A tryptophan on one of the target's helices is the landmark of this site, with a stretch of aliphatic and aromatic side chains to one side and charged residues to the other. The target is a DNA alkylation repair protein from Trichococcus flocculiformis, possibly a single domain of it, and the binder is a helical minibinder of 82 residues.

Target sequence: GFKSKTDTVLLEEIIKNNLNQKEFFINKAIGWSLRDFSKTNPVWVRAFISAHKDDLSSLSIREGSKYV

Starting binder: QSFSLIVPVAFLQDLASFPAESRRKGVLIVVRRFMERVGVSEEKREKLLKLAEEIAEAPETDEELGDELFDVFDEVIEEAEQ

The two are predicted to dock like this:
Amino acid sequence: GFKSKTDTVLLEEIIKNNLNQKEFFINKAIGWSLRDFSKTNPVWVRAFISAHKDDLSSLSIREGSKYV
Amino acid sequence: QSFSLIVPVAFLQDLASFPAESRRKGVLIVVRRFMERVGVSEEKREKLLKLAEEIAEAPETDEELGDELFDVFDEVIEEAEQ
Repeated sequence: GFKSKTDTVLLEEIIKNNLNQKEFFINKAIGWSLRDFSKTNPVWVRAFISAHKDDLSSLSIREGSKYV
Repeated sequence: QSFSLIVPVAFLQDLASFPAESRRKGVLIVVRRFMERVGVSEEKREKLLKLAEEIAEAPETDEELGDELFDVFDEVIEEAEQ
């Protein structure tokens, strides 16, 4: 629905604008956002992490993939 | 629509709005905004503020304090979703 579409558009935009950061709190927050959203749409989160594995920090990947 | 569904994204967006050199000190402001978005017990409020203040005052990034802060976020979100 609209809410799910709005959530993925927003999540994708803000994460993409902050990829390749070396800052712990940014990368932790990216991971947290992905982990939390995976409760709603694990398929999307798995696909997003796979598509951005070279740009996401290892911390973001580890945290974001905890439940997927 | 619950703000708890978008709370981690709002946190990320708020934190990213600070310049890199002041982002750690900005954590306290962003934690206060998080608590305004989510119902927080007095116990969790005191714990979040203490951690955020320690993070802001630290001479460099302390990942253990950061991990603790985000663990408390998870606890607060889980409680709000119950």

All structures and binding outcomes here are computer predictions, with nothing measured. Every replacement is in the binder, and each mutant is compared with the parent, meaning the best design so far.

## Positions 23 and 74

The first mutant changes arginine 23 to tryptophan and aspartate 74 to tryptophan. Arg23 hydrogen-bonds to the target's Gln21 and rests against its Glu23 and Ile26. Asp74 hydrogen-bonds to that landmark, Trp32, and forms a salt bridge with target Arg35.

It ranks far worse and is dropped. The binder's Trp23 keeps the same neighbours and Trp74 spreads over target Trp32, Arg35, Asp36, Lys39 and Tyr67, but the polar bonds are gone. Large rings may fit these polar edges poorly.

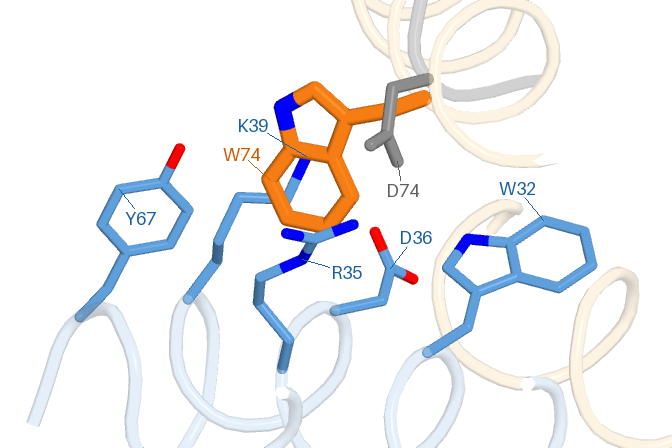
Aspartate 74 to tryptophan near Trp32, Arg35, Asp36, Lys39 and Tyr67, with the old side chain gray, the new one orange and target residues blue. Dashes in these pictures mark polar contacts in a single prediction; the description keeps to bonds found in a majority of the models.

## Position 12

Leu12, on the first helix, sits among the target's Ile14, Ile26, Ala29 and Ile30. Changing leucine 12 to lysine ranks worse, so leucine stays.

The lysine finds no lasting partner, and the binder's Phe11 and Phe34 lose touch with target Trp32. A charge is probably too costly to bury in this nonpolar patch.

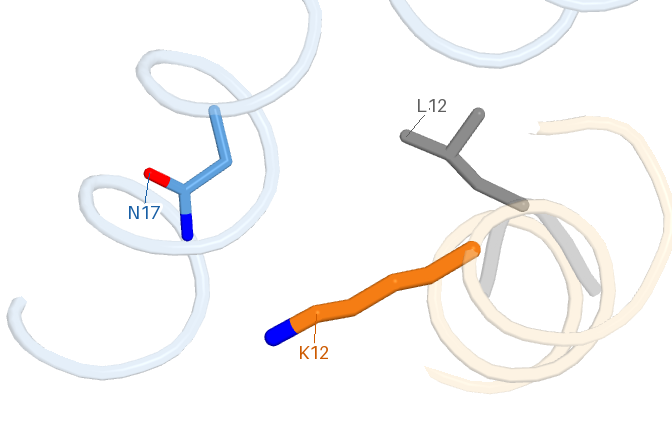
Leucine 12 to lysine near target Asn17, with the old binder superimposed on the new pose.

## Positions 23 and 74 again

Now the pair is arginine 23 to alanine and aspartate 74 to isoleucine, replacing the polar partners of target Gln21, Trp32 and Arg35. The ranking is about the same, and the parent stands.

Ala23 touches only target Glu23, and Ile74 only Trp32. The polar bonds thus look dispensable, which suggests that bulk at one or both positions hurt the double tryptophan mutant.

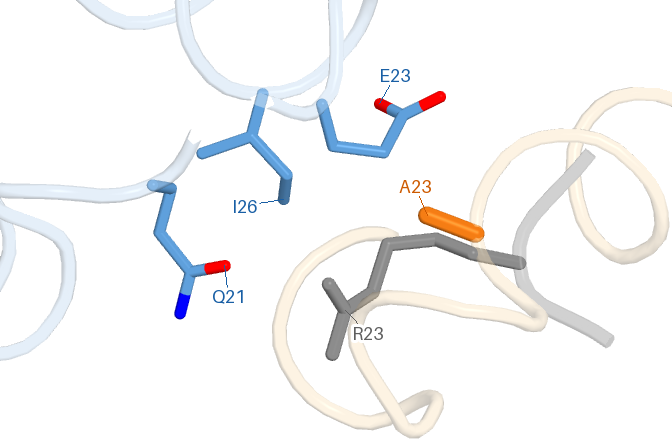
Arginine 23 to alanine beside target Gln21, Glu23 and Ile26.

## Positions 27 and 34

On the second helix, Val27 meets target Phe25 and Phe34 meets target Trp32. Valine 27 to leucine with phenylalanine 34 to valine ranks about level, and neither is kept.

Leu27 still reaches Phe25, while Val34 falls short of the target. The ring at 34 seems to add little, unless the leucine offsets its loss.

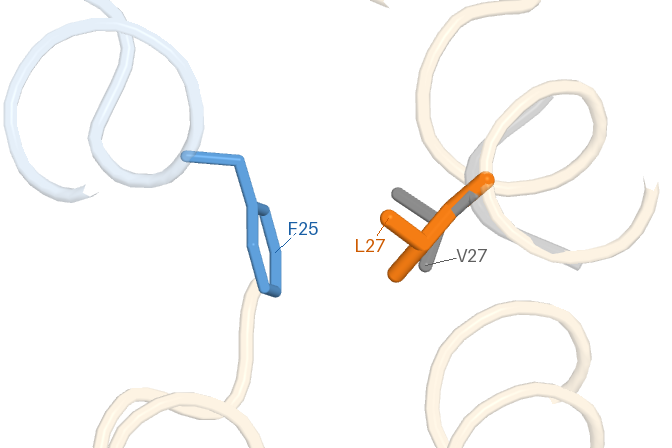
Valine 27 to leucine against target Phe25.

## Positions 1 and 63

This mutant combines glutamine 1 to tyrosine with glutamate 63 to tryptophan. Gln1 only grazes target Lys3, and Glu63 lies against target Phe24.

The pair ranks worse and is discarded. Tyr1 holds no stable contact, and Trp63 touches Phe24 as the glutamate did. The contacts offer no clear cause.

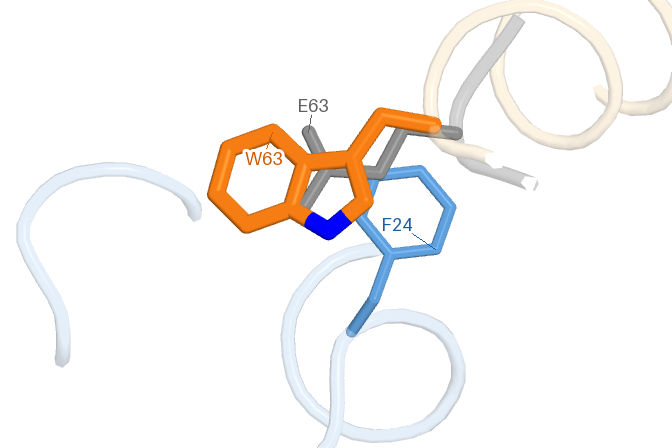
Glutamate 63 to tryptophan beside target Phe24.

## Positions 24 and 73

Arg24 leans on target Phe25, and Phe73, on the fourth helix, on target Trp32. With arginine 24 to valine and phenylalanine 73 to tryptophan, the design ranks worse, leaving the parent in place.

Both keep their partners, and the binder's Thr61 reaches Phe25, but its Phe34 loses Trp32 and its Phe70 loses target Ala29. The larger ring may crowd its neighbours, though the valine could also be responsible.

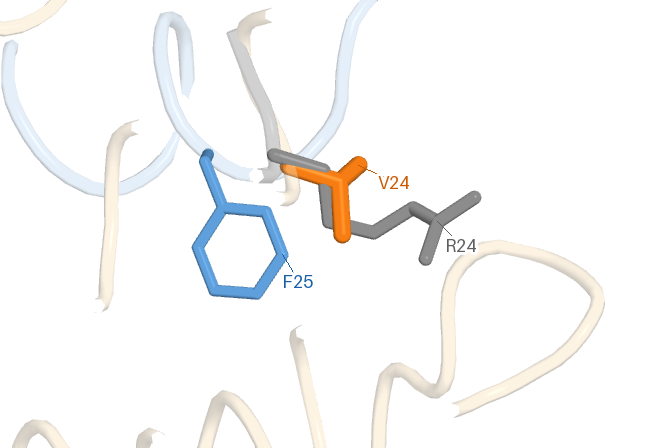
Arginine 24 to valine next to target Phe25.

## Positions 13 and 81

Next come glutamine 13 to isoleucine and glutamate 81 to aspartate. Gln13 touches target Ile14, while Glu81 pairs with target Lys39 but also lies near the like charge of Asp36.

This mutant ranks better and becomes the parent. Ile13 gives Ile14 a nonpolar partner, and the shorter Asp81 withdraws from both the salt bridge and the repulsion. Either change could account for the gain.

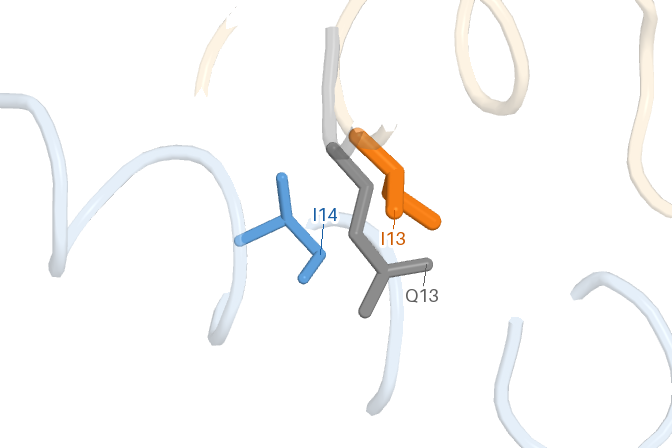
Glutamine 13 to isoleucine against target Ile14.

## Positions 9 and 13

In this parent, Val9 brushes the target's Leu11 and Ser33, and Ile13 rests on its Ile14. Valine 9 to histidine plus isoleucine 13 to valine ranks worse and is not carried forward.

His9 contacts target Leu10 and Leu11, and Val13 stays on Ile14. A polar ring may suit those leucines poorly, or the smaller valine may cover Ile14 less well.

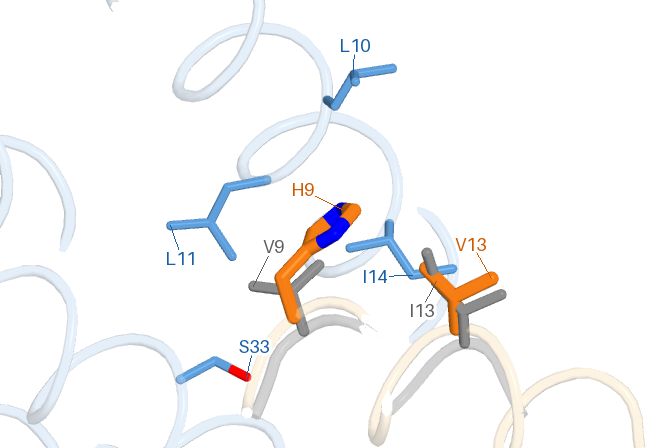
Valine 9 to histidine and isoleucine 13 to valine, with target Leu10, Leu11, Ile14 and Ser33.

## Positions 12, 15 and 55

Here the replacements are leucine 12 to phenylalanine, leucine 15 to asparagine and isoleucine 55 to valine. On the target, Leu12 touches Ile14, Ala29 and Ile30, Leu15 touches Phe25 and Ile26, and Ile55 touches Phe25.

The mutant ranks far worse and is set aside. The pose shifts: Phe12 joins Val55 on Phe25, Asn15 disengages, and the binder's Pro8 loses its backbone hydrogen bond to target Ser33. The hydrophobic centre is apparently disrupted, though no single replacement can be blamed.

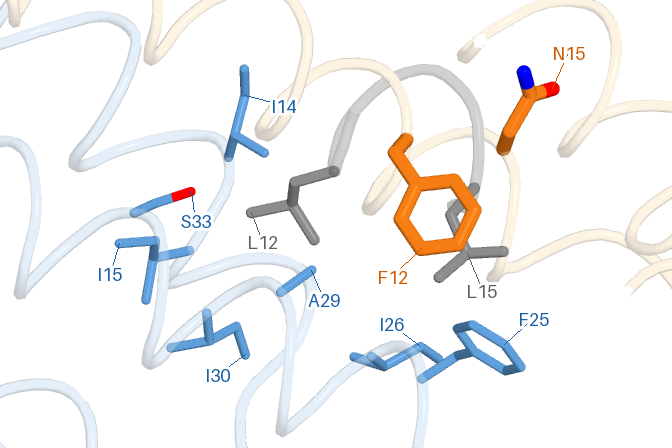
Leucine 12 to phenylalanine and leucine 15 to asparagine, among target residues including Ile14, Phe25, Ile26, Ala29 and Ile30.

## Position 73

Phenylalanine 73 to glutamine removes an aromatic neighbour of target Trp32. The result ranks better and takes over as parent.

Gln73 still lies against Trp32. The binder's Glu78 gains a salt bridge with target Lys39, although its Asp74 nears the like-charged target Asp36. A slimmer, flexible side chain may let this helix settle more comfortably, consistent with the earlier result for the mutant carrying Trp73.

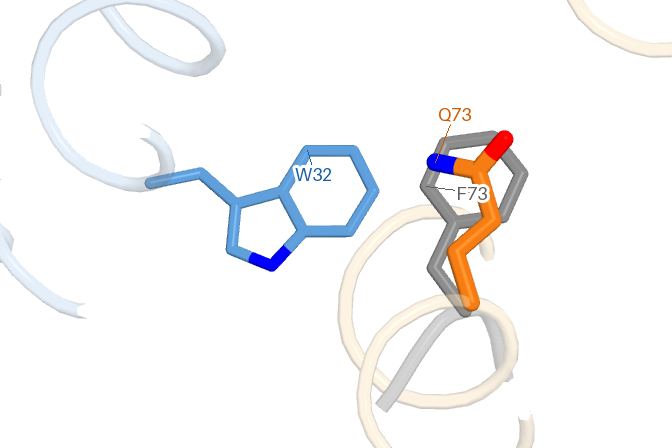
Phenylalanine 73 to glutamine beside target Trp32.

## Position 3

Near the binder's N-terminus, Phe3 touches target Thr6. Phenylalanine 3 to serine leaves the ranking essentially unchanged and is not adopted.

The serine makes no persistent contact, so this peripheral ring probably contributes little.

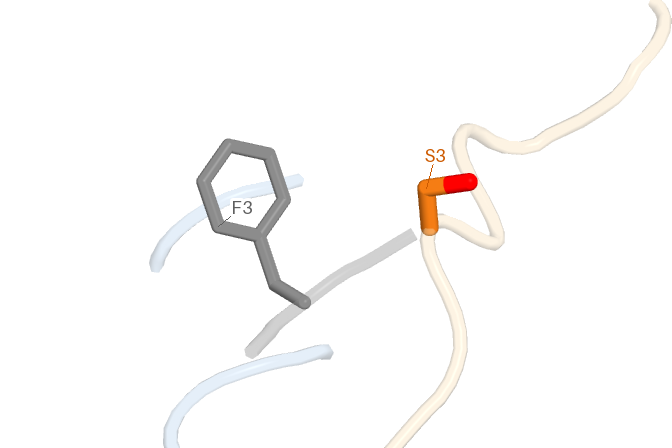
Phenylalanine 3 to serine, with the old binder superimposed on the new pose and no target residue near enough to show.

## Position 5

Leucine 5 to valine shortens a side chain that meets target Leu10. The two designs rank about the same, so the parent is retained.

Val5 also reaches Leu10, and either aliphatic residue seems adequate.

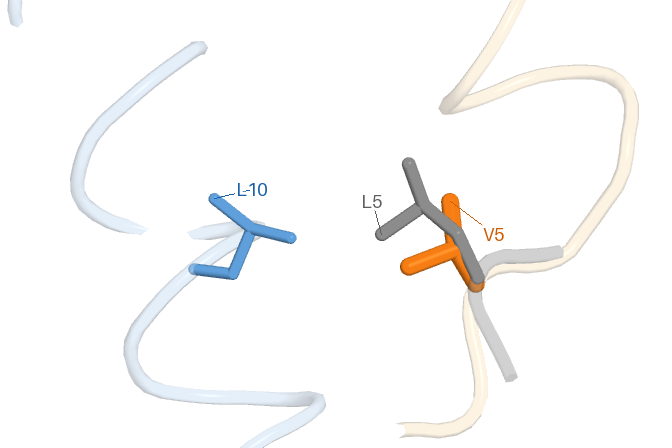
Leucine 5 to valine next to target Leu10.

## Position 4

Ser4 has only a glancing contact with target Asp7. Serine 4 to lysine makes no real difference to the ranking, and serine remains.

The lysine skims target Phe2 and Asp7 without forming a salt bridge, and the binder's Phe3 leaves target Thr6. An opposite charge nearby is apparently not enough.

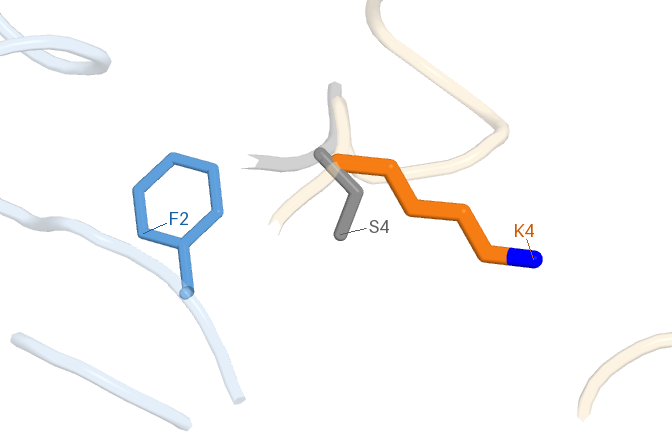
Serine 4 to lysine near target Phe2.

## Positions 3, 8 and 15

This mutant carries phenylalanine 3 to tyrosine, proline 8 to serine and leucine 15 to arginine. Phe3 touches target Thr6, and Leu15 target Phe25 and Ile26. Pro8 sits against target Trp32, Ser33 and Asp36, with a backbone hydrogen bond to Ser33.

It ranks far worse and goes no further. Tyr3 leaves the target, Ser8 loses Asp36 and the hydrogen bond, and Arg15 keeps only Phe25. The binder's Leu5, Ile6 and Arg24 lose contacts too. Polar side chains at 8 and 15 are the likelier causes, since position 3 tolerated serine.

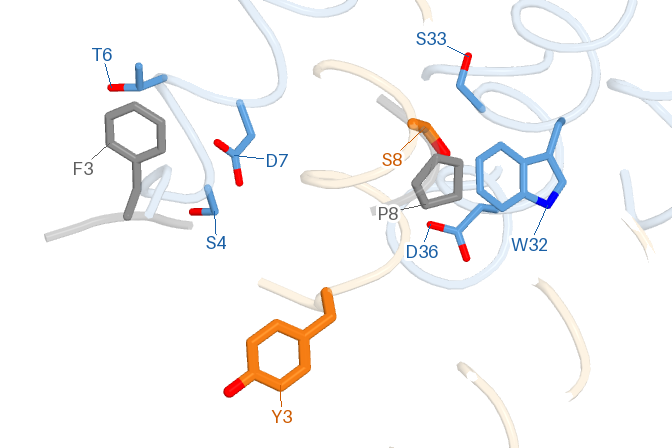
Proline 8 to serine and phenylalanine 3 to tyrosine, with target residues including Thr6, Trp32, Ser33 and Asp36.

## Positions 6, 8 and 27

Isoleucine 6 to serine, proline 8 to isoleucine and valine 27 to methionine arrive together. On the target, Ile6 contacts Asp36 and Phe37, Pro8 contacts Trp32, Ser33 and Asp36, and Val27 contacts Phe25.

The combination ranks better and is the new parent. Ile8 keeps the proline's neighbours without the backbone hydrogen bond, Met27 stays on Phe25, and Ser6 just grazes target Asp7. The binder's N-terminus rearranges: Ser4 hydrogen-bonds to Asp36, and Leu5 trades target Leu10 for Asp7 and Phe37, while Phe3 and Leu12 give up target Thr6 and Ile26, respectively. The first helix may be better seated, but the credit cannot be divided.

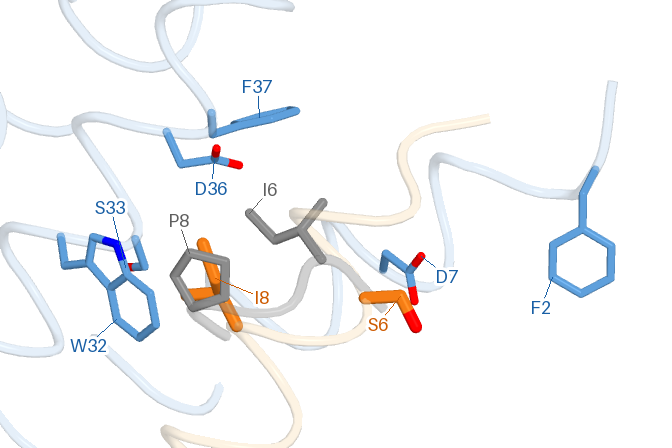
Proline 8 to isoleucine and isoleucine 6 to serine, with target residues including Asp7, Trp32, Ser33, Asp36 and Phe37.

## Position 15

Leucine 15 to tryptophan enlarges the side chain facing target Phe25 and Ile26. On its own it ranks far worse, and the parent keeps its leucine.

Trp15 touches the same residues, but contacts around it reshuffle, with the binder's Phe11 losing target Ala29 and its Leu12 losing target Ile30. The ring probably wedges the helix out of its close fit. Together with the asparagine and arginine mutants, this suggests that both size and nonpolar character matter here.

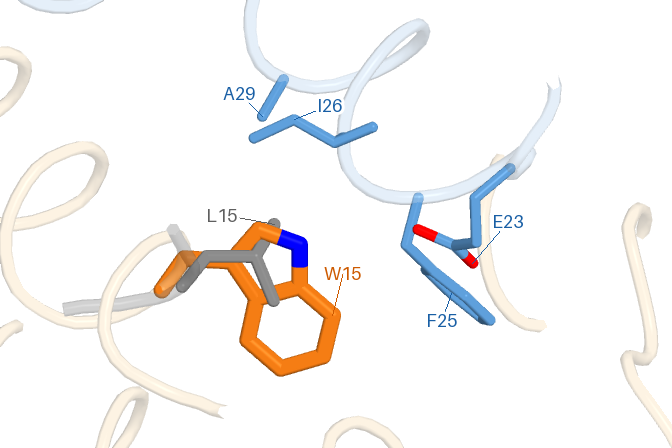
Leucine 15 to tryptophan among target Glu23, Phe25, Ile26 and Ala29.

## Position 9

Val9 now rests on the target's Leu10 and Leu11. The mutant with valine 9 to phenylalanine ranks worse and is passed over.

Phe9 extends to target Ile14, which the binder's Ala16 no longer touches, and its Leu5 picks up target Ser33 and Asp36. As the histidine mutant also ranked worse, space for a ring may be lacking.

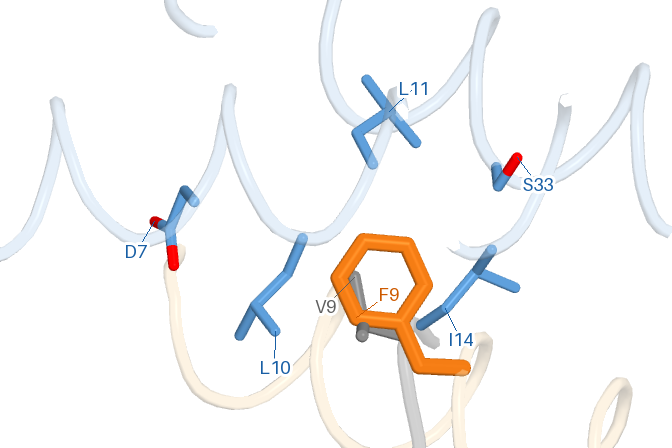
Valine 9 to phenylalanine with target Asp7, Leu10, Leu11, Ile14 and Ser33.

## Position 16

Ala16 sits against target Ile14. After alanine 16 to arginine the design ranks worse, so alanine is kept.

The arginine only brushes target Ile14, Asn17, Asn18 and Ile26. The binder's Ala20 and Arg23 leave target Glu23, and Arg23 loses its bond to target Gln21. A long, charged side chain likely disturbs a close approach that a methyl group allows.

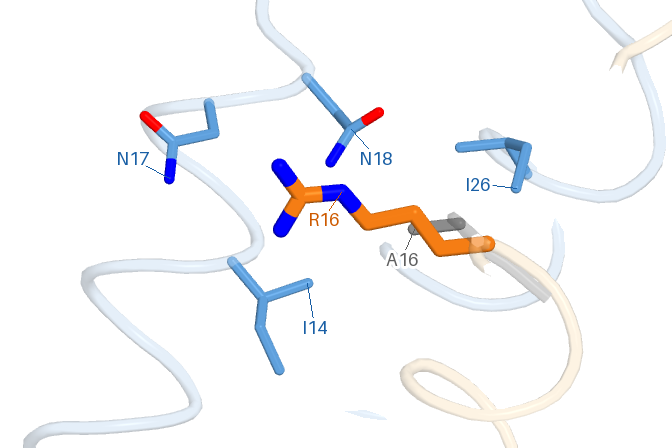
Alanine 16 to arginine near target Ile14, Asn17, Asn18 and Ile26.

## The final design and what the target wants

The best design overall carries isoleucine 6 to serine, proline 8 to isoleucine, glutamine 13 to isoleucine, valine 27 to methionine, phenylalanine 73 to glutamine and glutamate 81 to aspartate. It ranks far better than the start, and its interface is predicted with confidence.

Final binder: QSFSLSVIVAFLIDLASFPAESRRKGMLIVVRRFMERVGVSEEKREKLLKLAEEIAEAPETDEELGDELFDVQDEVIEEADQ

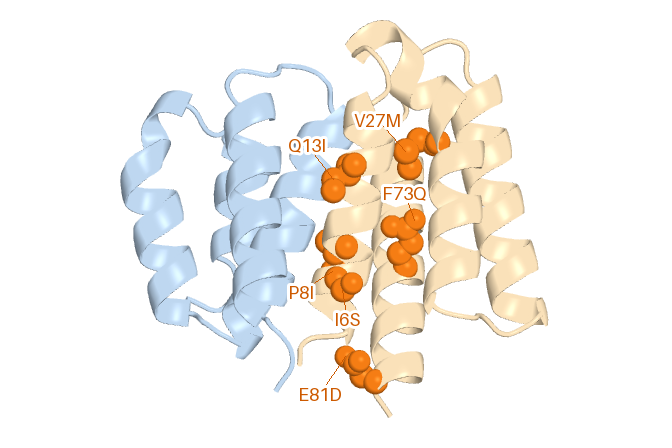
The whole final complex, with the target pale blue, the binder pale orange and side chains that differ from the start as orange spheres.

The predictions favor a first helix that lays modest aliphatic side chains on the target's nonpolar face. The clearest preferences are Leu12 against target Ile14, Ala29 and Ile30, and Leu15 against target Phe25 and Ile26. Val9 and Ala16 do best left small. Ile8, Ile13 and Met27 fit the pattern, though each arrived with other replacements.

Target Trp32 is surrounded by the binder's Ile8, Phe11, Phe34, Phe70, Gln73 and Asp74, with glutamine favored over phenylalanine at 73. Phe11 and Phe70 persist but were never varied, as is true of the binder's Asp67, which pairs with target Lys28. The polar bonds from positions 23 and 74 appear optional, and positions 3 to 5 tolerated the single changes tried.

The predictions argue against a charge at 12, a long charged side chain at 16, and bulky rings at 9 or 15. Every mutant that added a tryptophan ranked worse or far worse, so a close fit appears to matter more here than extra bulk.